The target is a bacterial histidine kinase.

Target sequence: MQIEAKRLTDLVQEIIDLSRLQSSDPLQKAFDVEASDVVREAVAQAALSAESRKITVEIGEIEDATVIGDRDQLIMAVLNLVENAINYSPENTKVSVVVKVKEELLEISVTDQGIGIAEGELARVFERFYRVDPARSRMTGGTGLGLSIVKHVALNHGGDIKVWSKEGVGSTFTLQLPITEKVRGVSS

Starting minibinder: QSPLPDFFGPENKEELLELREEFKKEYDKALANARSEKERETLKELFGEVFEAMDEMEKEFDAANQ

In silico complex, binder last:
């Protein structure tokens, strides 16, 4: 019963989070948010899960940039990507988080060395309650809402979420966010 | 093939009904705390999908007990 109570709490919280994301008007208050701050906070929040599953989470290269957005939503999205990677990774493997700026897009990529996702399932991984491996998700407590949460955060920020995966190799999920040309510190 | 997130594993109908009661309490609380009518509608939809899946589990337990 204690495991079921925690799973119930997690499910309820994810439903509430998703409902607020789906019901939101455009961002009510947009603030300058540093990508490095979002990534560091999300990885810090995943530390217990990573330790529990003997997964190393590494922050790689960060080409830092600022996005206009909701800091808490962005942290929630990156946290969901990192937790997803941890849940599908074998013990003693790595999850890496990398931030790159590519033209006017900020890309936060989370790469795992897990089981991978079959090409025919890639379009469905962002559907709510969808789980690639129900038996593994049951063991790890996955609800199938995490990636749907990420997709809605991306949409709320005018961005998108991309996936690359190969069975037996692993997956990379990339949160793409538009950056605004910085008006602060405009050289003059 | 259940549409329910099947990380819940009630072993019998009594456990399912207890789980459903606790879920209902969380549902009522979430509706009361909703910040807009659009959020309330989305909550009803999402919680509703889980309630429907619990109804299907109940039918499975009832069929097994015939």
């Amino acid at each position: 019963m204690q495991i079921e109570a925690k799973r119930l709490t997690d499910l309820v919280q994810e439903i509430i989070d998703l409902s607020r994301l789906q019901s939101s008007d455009p961002l009510q208050k947009a603030f300058d948010v540093e990508a490095s701050d979002v990534v560091r906070e999300a990885v810090a929040q995943a530390a217990l899960s990573a330790e529990s599953r003997k997964i190393t989470v590494e922050i790689g290269e960060i080409e830092d940039a600022t996005v206009i957005g909701d800091r808490d939503q962005l942290i929630m999205a990156v946290l969901n990507l990192v937790e997803n990677a941890i849940n599908y990774s074998p013990e003693n493997t790595k999850v890496s988080v990398v931030v790159k700026v590519k033209e006017e897009l900020l890309e936060i990529s989370v790469t795992d060395q897990g089981i991978g996702i079959a090409e025919g399932e890639l379009a469905r991984v962002f559907e709510r309650f969808y789980r690639v491996d129900p038996a593994r998700s049951r063991m790890t407590g996955g609800t199938g809402l995490g990636l749907s949460i990420v997709k809605h955060v991306a949409l709320n920020h005018g961005g998108d979420i991309k996936v690359w995966s190969k069975e037996g190799v692993g997956s990379t999920f990339t949160l793409q966010l538009p950056i605004t040309e910085k008006v602060r510190g405009v050289s003059s | 093939q259940s549409p329910l997130p099947d990380f819940f594993g009630p072993e019998n109908k009594e456990e399912l009904l207890e789980l459903r009661e606790e879920f209902k309490k969380e549902y009522d609380k979430a509706l009361a705390n909703a910040r807009s009518e659009k959020e309330r509608e989305t909550l009803k939809e999402l919680f509703g999908e889980v309630f429907e899946a619990m109804d299907e589990m109940e039918k499975e337990f009832d069929a097994a007990n015939q």

All structures and binding effects described here are computational predictions, with no experimental measurement behind them.

## Variant 1: positions 5 and 38

The starting design, serving as the template, receives two replacements: P to L at position 5 and K to Y at position 38. Loop residue P5 grazes target F129 and R131, while K38, in helix 2, rests against target S23. The variant is inferior by the score. Y38 still meets S23, but L5 finds no steady partner, and binder F7 and V50 lose contact with target L11. Removing proline may loosen the loop, although neither replacement is isolated.

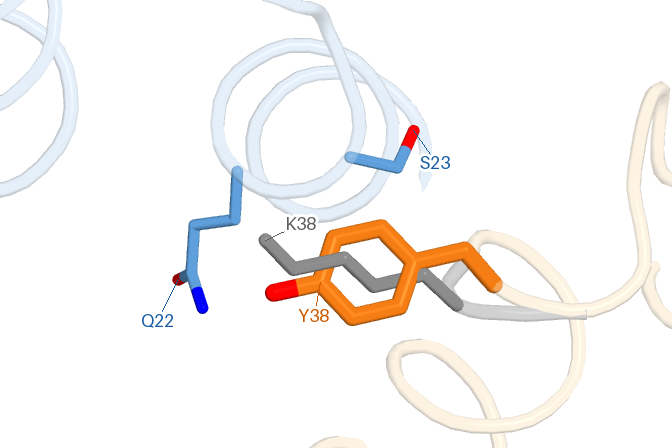
K to Y at position 38 beside target Q22 and S23, with the old side chain gray, the new one orange and target residues blue. The close-ups each come from a single predicted structure, whose polar contacts are dashed; the text goes by what most predictions agree on, which may be fewer bonds.

## Variant 2: positions 22 and 39

The replacements are E to N at position 22, in helix 1, and E to R at position 39, in helix 2. E22 brushes target L8, whereas E39 lies against target S19 and forms a salt bridge with R20. By the score, the result is inferior. The binder adopts a different pose, with N22 making no lasting contact and R39 hydrogen-bonding to target Q22 and the S19 backbone. Reversing the charge beside R20 plausibly drives this rearrangement.

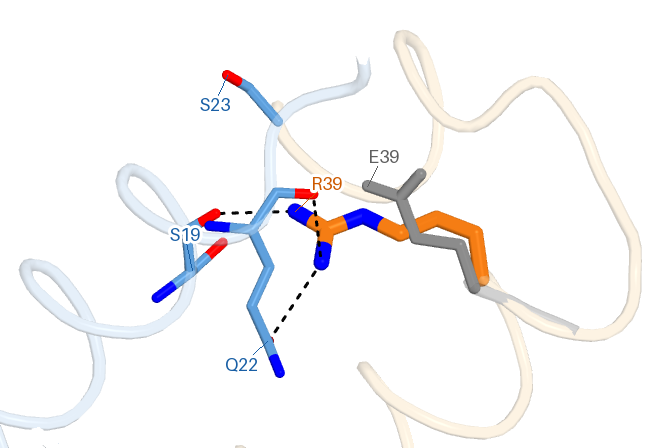
E to R at position 39 with target S19, Q22 and S23, the old binder overlaid on the new pose.

## Variant 3: positions 6, 7 and 38

This variant combines D to Y at position 6, F to W at position 7 and K to L at position 38. Loop residue D6 makes a backbone hydrogen bond to target R138, F7 contacts target R7, L11 and T143, and K38 meets target S23. The combination is far inferior by the score. The pose shifts: Y6 has no stable contact, W7 retains only L11, and L38 stays on S23. Tryptophan may be too bulky for this site, but its effect cannot be separated from the others.

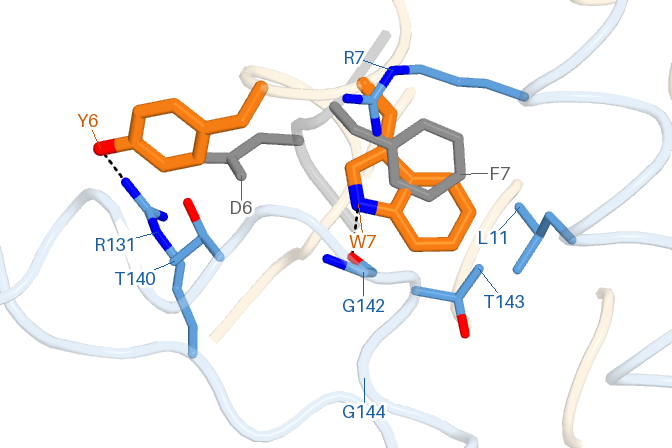
F to W at position 7 and D to Y at position 6, with target residues including R7, L11, R131 and T143.

## Variant 4: positions 8, 35 and 49

Here the replacements are F to Y at position 8, R to E at position 35 and E to P at position 49. Loop residue F8 packs against target R7, L8 and L11. R35, in the loop between the helices, lies against target R20 despite their like charges, and E49 pairs with target R128 and touches F129. The score marks this variant as far inferior, and no reliable binding mode emerges. Proline probably distorts helix 2 while removing a salt bridge, though the other replacements may contribute.

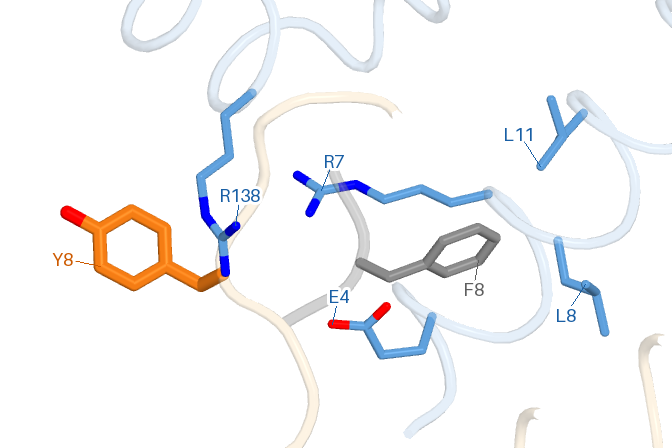
F to Y at position 8, overlaid on the earlier pose near target R7, L8 and L11.

## Variant 5: positions 35 and 46

R to K at position 35 accompanies L to A at position 46. R35 contacts target R20, and L46, in helix 2, sits against target I15, L18 and R128. The pair is far inferior by the score, and the complex cannot be modelled with confidence. Lysine preserves the charge, so the likelier cause is a gap left by alanine over the hydrophobic I15 and L18.

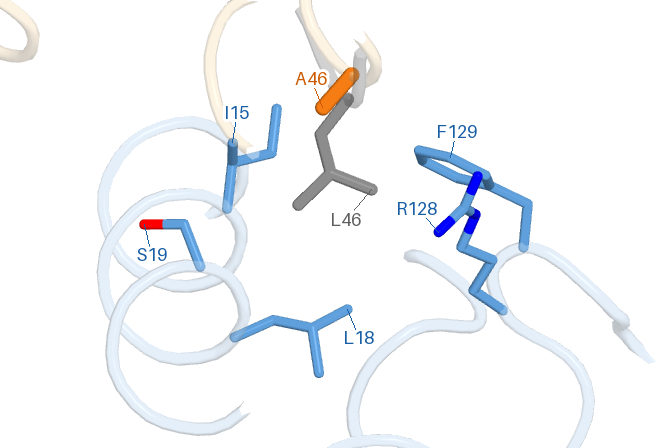
L to A at position 46, overlaid on the earlier pose near target I15, L18 and R128.

## Variant 6: position 45

The replacement E to M at position 45 alters a helix 2 residue that forms a salt bridge with target R128. The score is essentially unchanged, so the template stays. M45 only skims R128. The lost bridge appears dispensable, perhaps because binder E49 also pairs with that arginine.

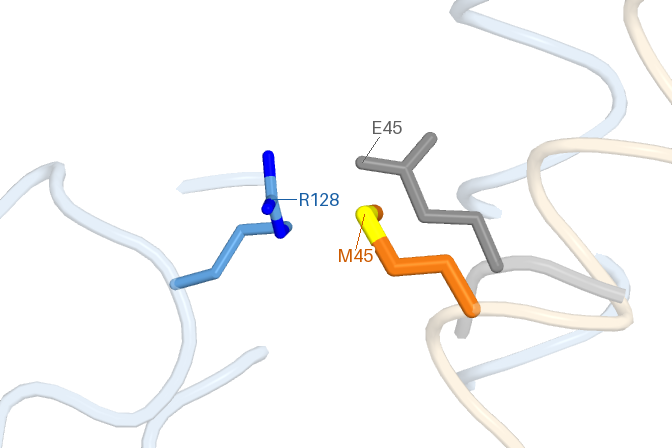
E to M at position 45 beside target R128.

## Variant 7: position 42

T42, in helix 2, lies against target S19 and Q22, and the replacement is T to Q at position 42. Variant and template are comparable by the score. The glutamine keeps both contacts, while binder G9 loses a backbone hydrogen bond to target E4. A longer polar side chain seems to fit without adding anything, and it is not retained.

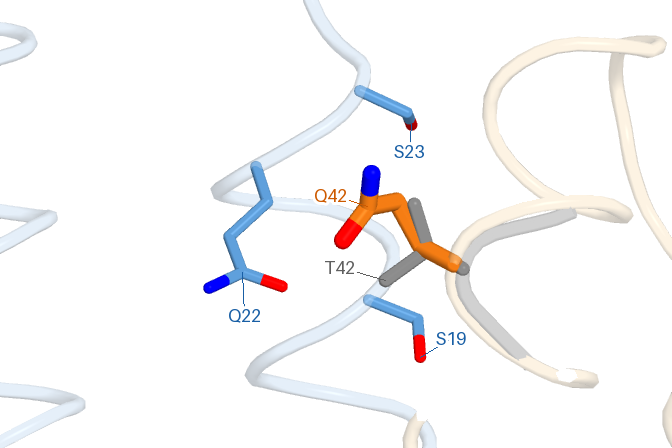
T to Q at position 42 with target S19, Q22 and S23.

## Variant 8: position 9

In the N-terminal loop, G to A at position 9 changes a residue whose backbone hydrogen-bonds to target E4. This variant is superior by the score and becomes the template. A9 only grazes target R138, so contacts do not explain the gain. Alanine is less flexible than glycine and may help hold the loop in its bound shape.

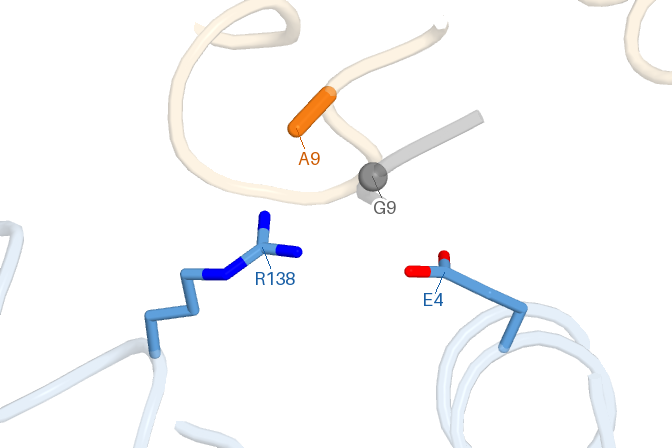
G to A at position 9 with target E4 and R138.

## Variant 9: position 8

The replacement F to I at position 8 removes a ring that packs against target R7, L8 and L11. By the score there is little difference, and F8 is kept. I8 has only a faint contact with target E4, which suggests that the ring's packing is not essential.

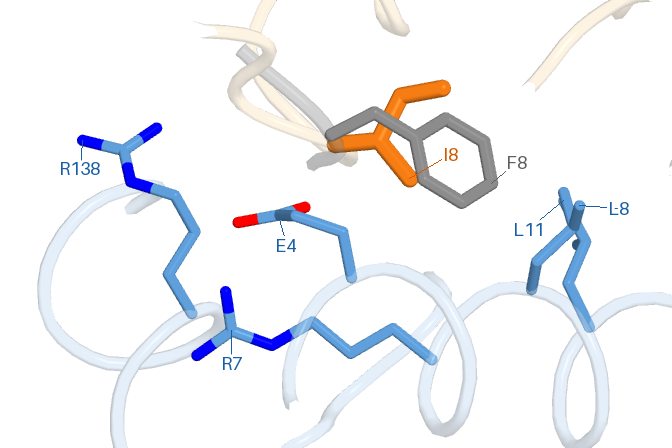
F to I at position 8 with target E4, R7, L8 and L11.

## Variant 10: positions 9, 39 and 50

The replacements are A to Q at position 9, E to F at position 39 and V to K at position 50. A9 brushes target R138, E39 forms a salt bridge with target R20, and V50, in helix 2, touches target F129. The outcome is far inferior by the score, with no dependable pose. Losing the bridge and placing a charge against F129 could both be costly.

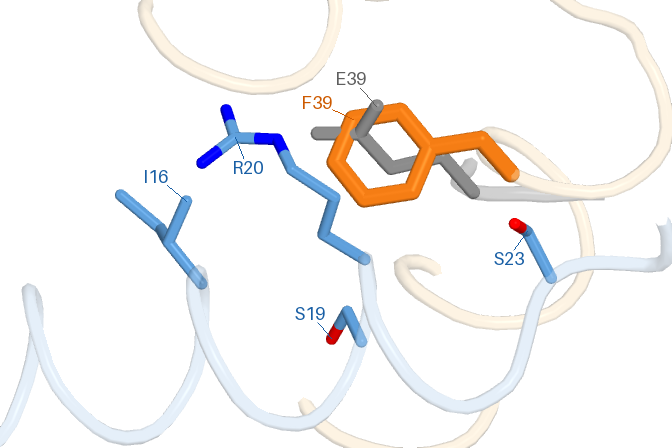
E to F at position 39 with target I16, S19, R20 and S23.

## Variant 11: positions 3 and 7

Two loop replacements are made, P to S at position 3 and F to Y at position 7. P3 lightly touches target F129, while F7 contacts target L11, R131 and T143. The score ranks the variant as superior, and both replacements enter the template. S3 hydrogen-bonds to the backbone of F129, and Y7 to that of target R7, keeping the ring's packing and adding R7 and G142. Binder A9 also gains a backbone hydrogen bond to target E4. The new polar links probably anchor the loop, though the credit cannot be divided.

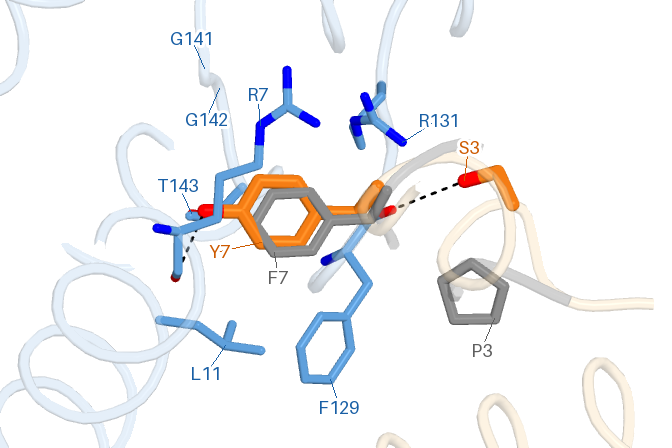
F to Y at position 7 and P to S at position 3, with target residues including R7, L11, F129 and T143.

## Variant 12: positions 6, 22 and 42

This variant joins D to Y at position 6, E to R at position 22 and T to I at position 42. D6 touches target P134 and makes a backbone hydrogen bond to R138, E22 grazes target L8, and T42 meets target S19 and Q22. Together they are superior by the score, and all are carried forward. Y6 covers P134 and A135, R22 packs against L8, and I42 extends its contacts to target S23. Broader packing is a plausible shared cause. Y6 also appears in variant 3, so its value may depend on its neighbours.

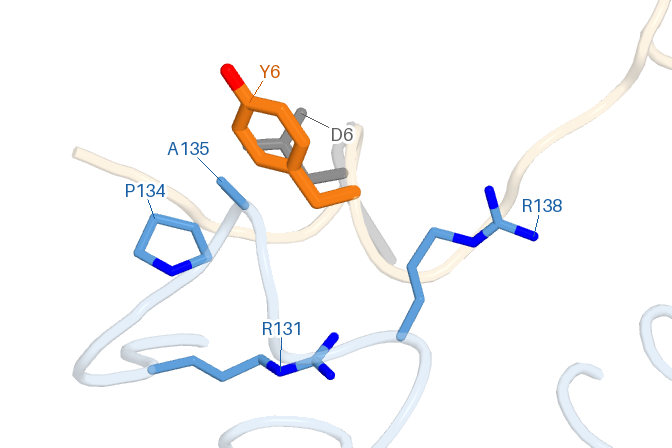
D to Y at position 6 with target R131, P134, A135 and R138.

## Variant 13: position 45

The replacement is E to Y at position 45, where the glutamate both packs against target R128 and pairs with its charge. By the score, this is inferior to the template. Y45 still lies against R128, but binder E49 loses its salt bridge to that residue too. Since methionine is tolerated in variant 6, the cost may come from the ring disturbing the second bridge.

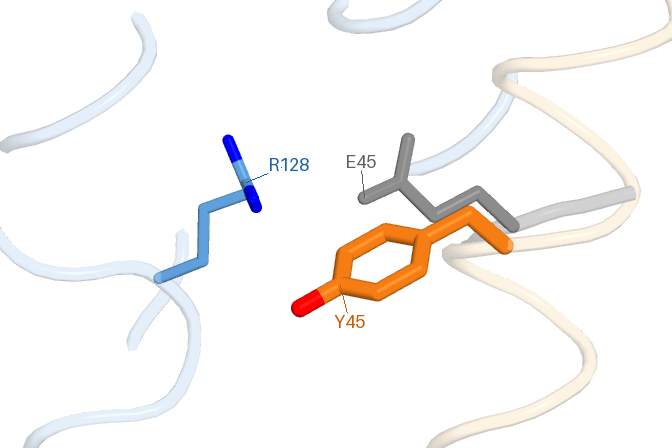
E to Y at position 45 beside target R128.

## Variant 14: positions 4 and 46

L to F at position 4 is paired with L to K at position 46. Loop residue L4 touches target F129, and L46 contacts target I15, L18, R128 and F129. The variant is far inferior by the score and has no well-defined pose. Lysine would bring a positive charge onto a hydrophobic patch beside R128, a likely penalty, although F4 may share responsibility.

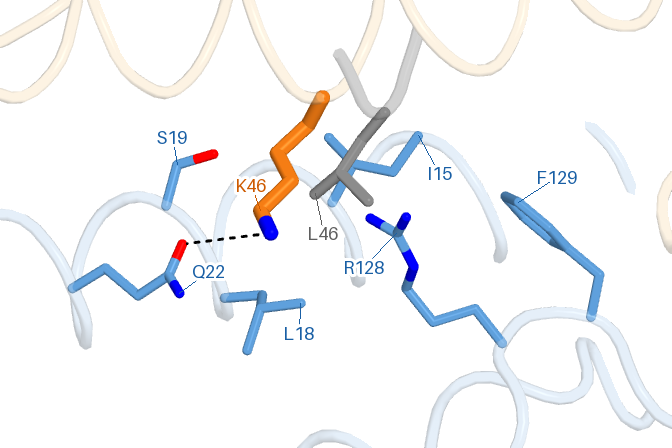
L to K at position 46 with target I15, L18, R128 and F129.

## Variant 15: position 47

F47, in helix 2, packs against target V12 and I15, and the replacement is F to Q at position 47. The score places this variant far below the template, and its placement on the target is uncertain. A polar amide is presumably a poor cover for these aliphatic side chains, and the ring may also support the binder's own fold.

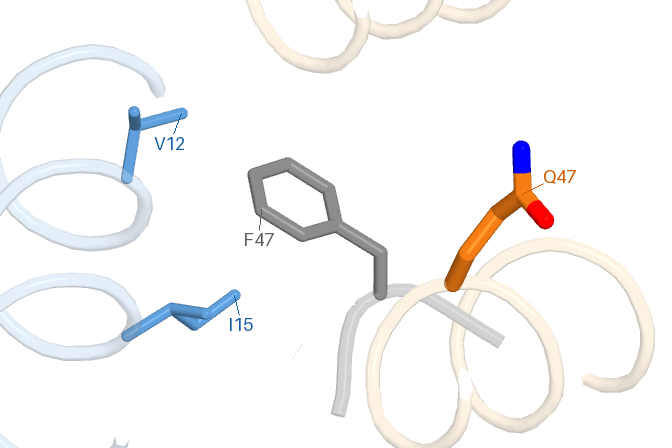
F to Q at position 47, overlaid on the earlier pose near target V12 and I15.

## Variant 16: positions 18 and 46

The replacements are E to S at position 18, in helix 1, and L to M at position 46. E18 touches target M1, and L46 contacts target I15, L18, R128 and F129. The variant is about level by the score, and the template stands. S18 hardly reaches M1, while M46 exchanges F129 for target L145 and keeps the other contacts. Unlike alanine or lysine, methionine apparently supplies both the bulk and the hydrophobicity this site needs.

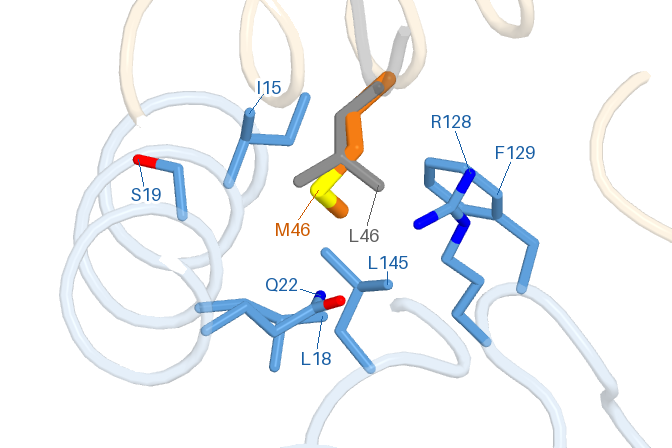
L to M at position 46 with target I15, L18, R128, F129 and L145.

## Variant 17: positions 8, 26 and 30

F to Y at position 8 is combined with E to I at position 26 and A to L at position 30. F8 contacts target R7, L8 and L11, while E26 and A30, in helix 1, meet target V12 and I16, respectively. The result is far inferior by the score, and no convincing complex is predicted. Leucine may crowd I16, or the tyrosine hydroxyl may suit its nonpolar surroundings poorly, but neither is tested alone.

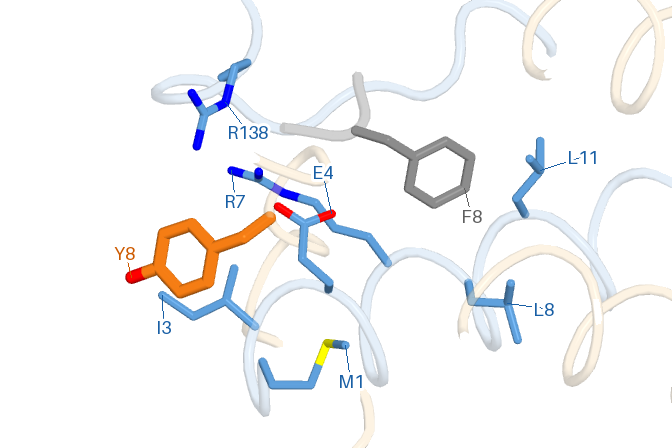
F to Y at position 8, overlaid on the earlier pose near target R7, L8 and L11.

## Variant 18: positions 1 and 35

The replacements are Q to M at position 1 and R to Q at position 35. The terminal Q1 grazes target R124, and R35 lies against target R20. By the score, the variant is far inferior. Neither new residue holds a steady contact, and binder S3, Y6 and Y7 lose interactions with target R131, P134 and R7, respectively. Relieving the like-charge pairing brings no evident benefit, and the contacts do not reveal which replacement unsettles the loop.

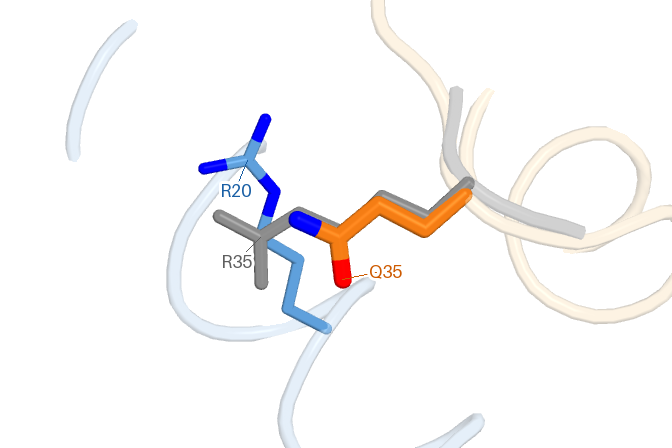
R to Q at position 35 beside target R20.

## What the predictions favor

The best design is variant 12, which carries S3, Y6, Y7, A9, R22 and I42. It is far superior to the starting design by the score, and its interface is predicted with confidence.

Final sequence: QSSLPYYFAPENKEELLELRERFKKEYDKALANARSEKEREILKELFGEVFEAMDEMEKEFDAANQ

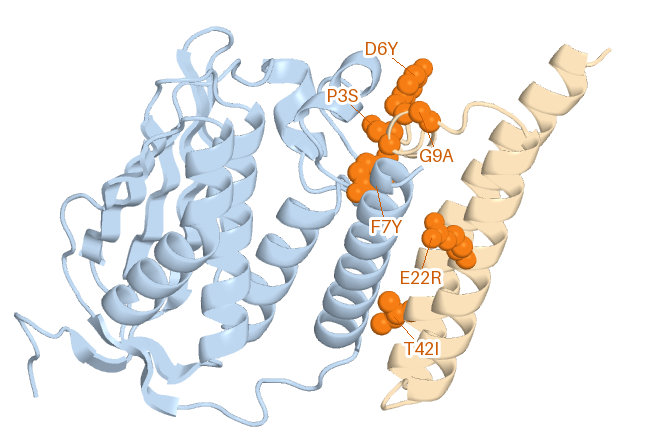
The final complex, with the target pale blue, the binder pale orange and side chains that differ from the start shown as orange spheres.

The predictions favor hydrophobic cover for target L8, L11, V12, I15, L18 and F129, supplied by binder residues including F23, L46, F47 and V50. The clearest evidence is at position 47, where replacing the ring with glutamine is very costly on its own. Position 46 appears to need leucine or methionine. Variants with alanine or lysine there, or with lysine or proline at positions 50 and 49 respectively, fare badly, though each carries other replacements.

Around this core, the predictions favor acidic binder residues, with E39 facing target R20 and E49 facing target R128. Position 45 accepts glutamate or methionine, but tyrosine is disfavored. Arginine is the safest choice at position 35, since every variant lacking it is far inferior, although none isolates the change.

Every gain involves the binder's N-terminal loop. Alanine at position 9 helps alone, S3 and Y7 help as a pair that hydrogen-bonds to the target backbone, and Y6 helps together with the helical R22 and I42. Position 8 tolerates phenylalanine or isoleucine, whereas tyrosine there and tryptophan at position 7 occur only in far inferior combinations and are best avoided.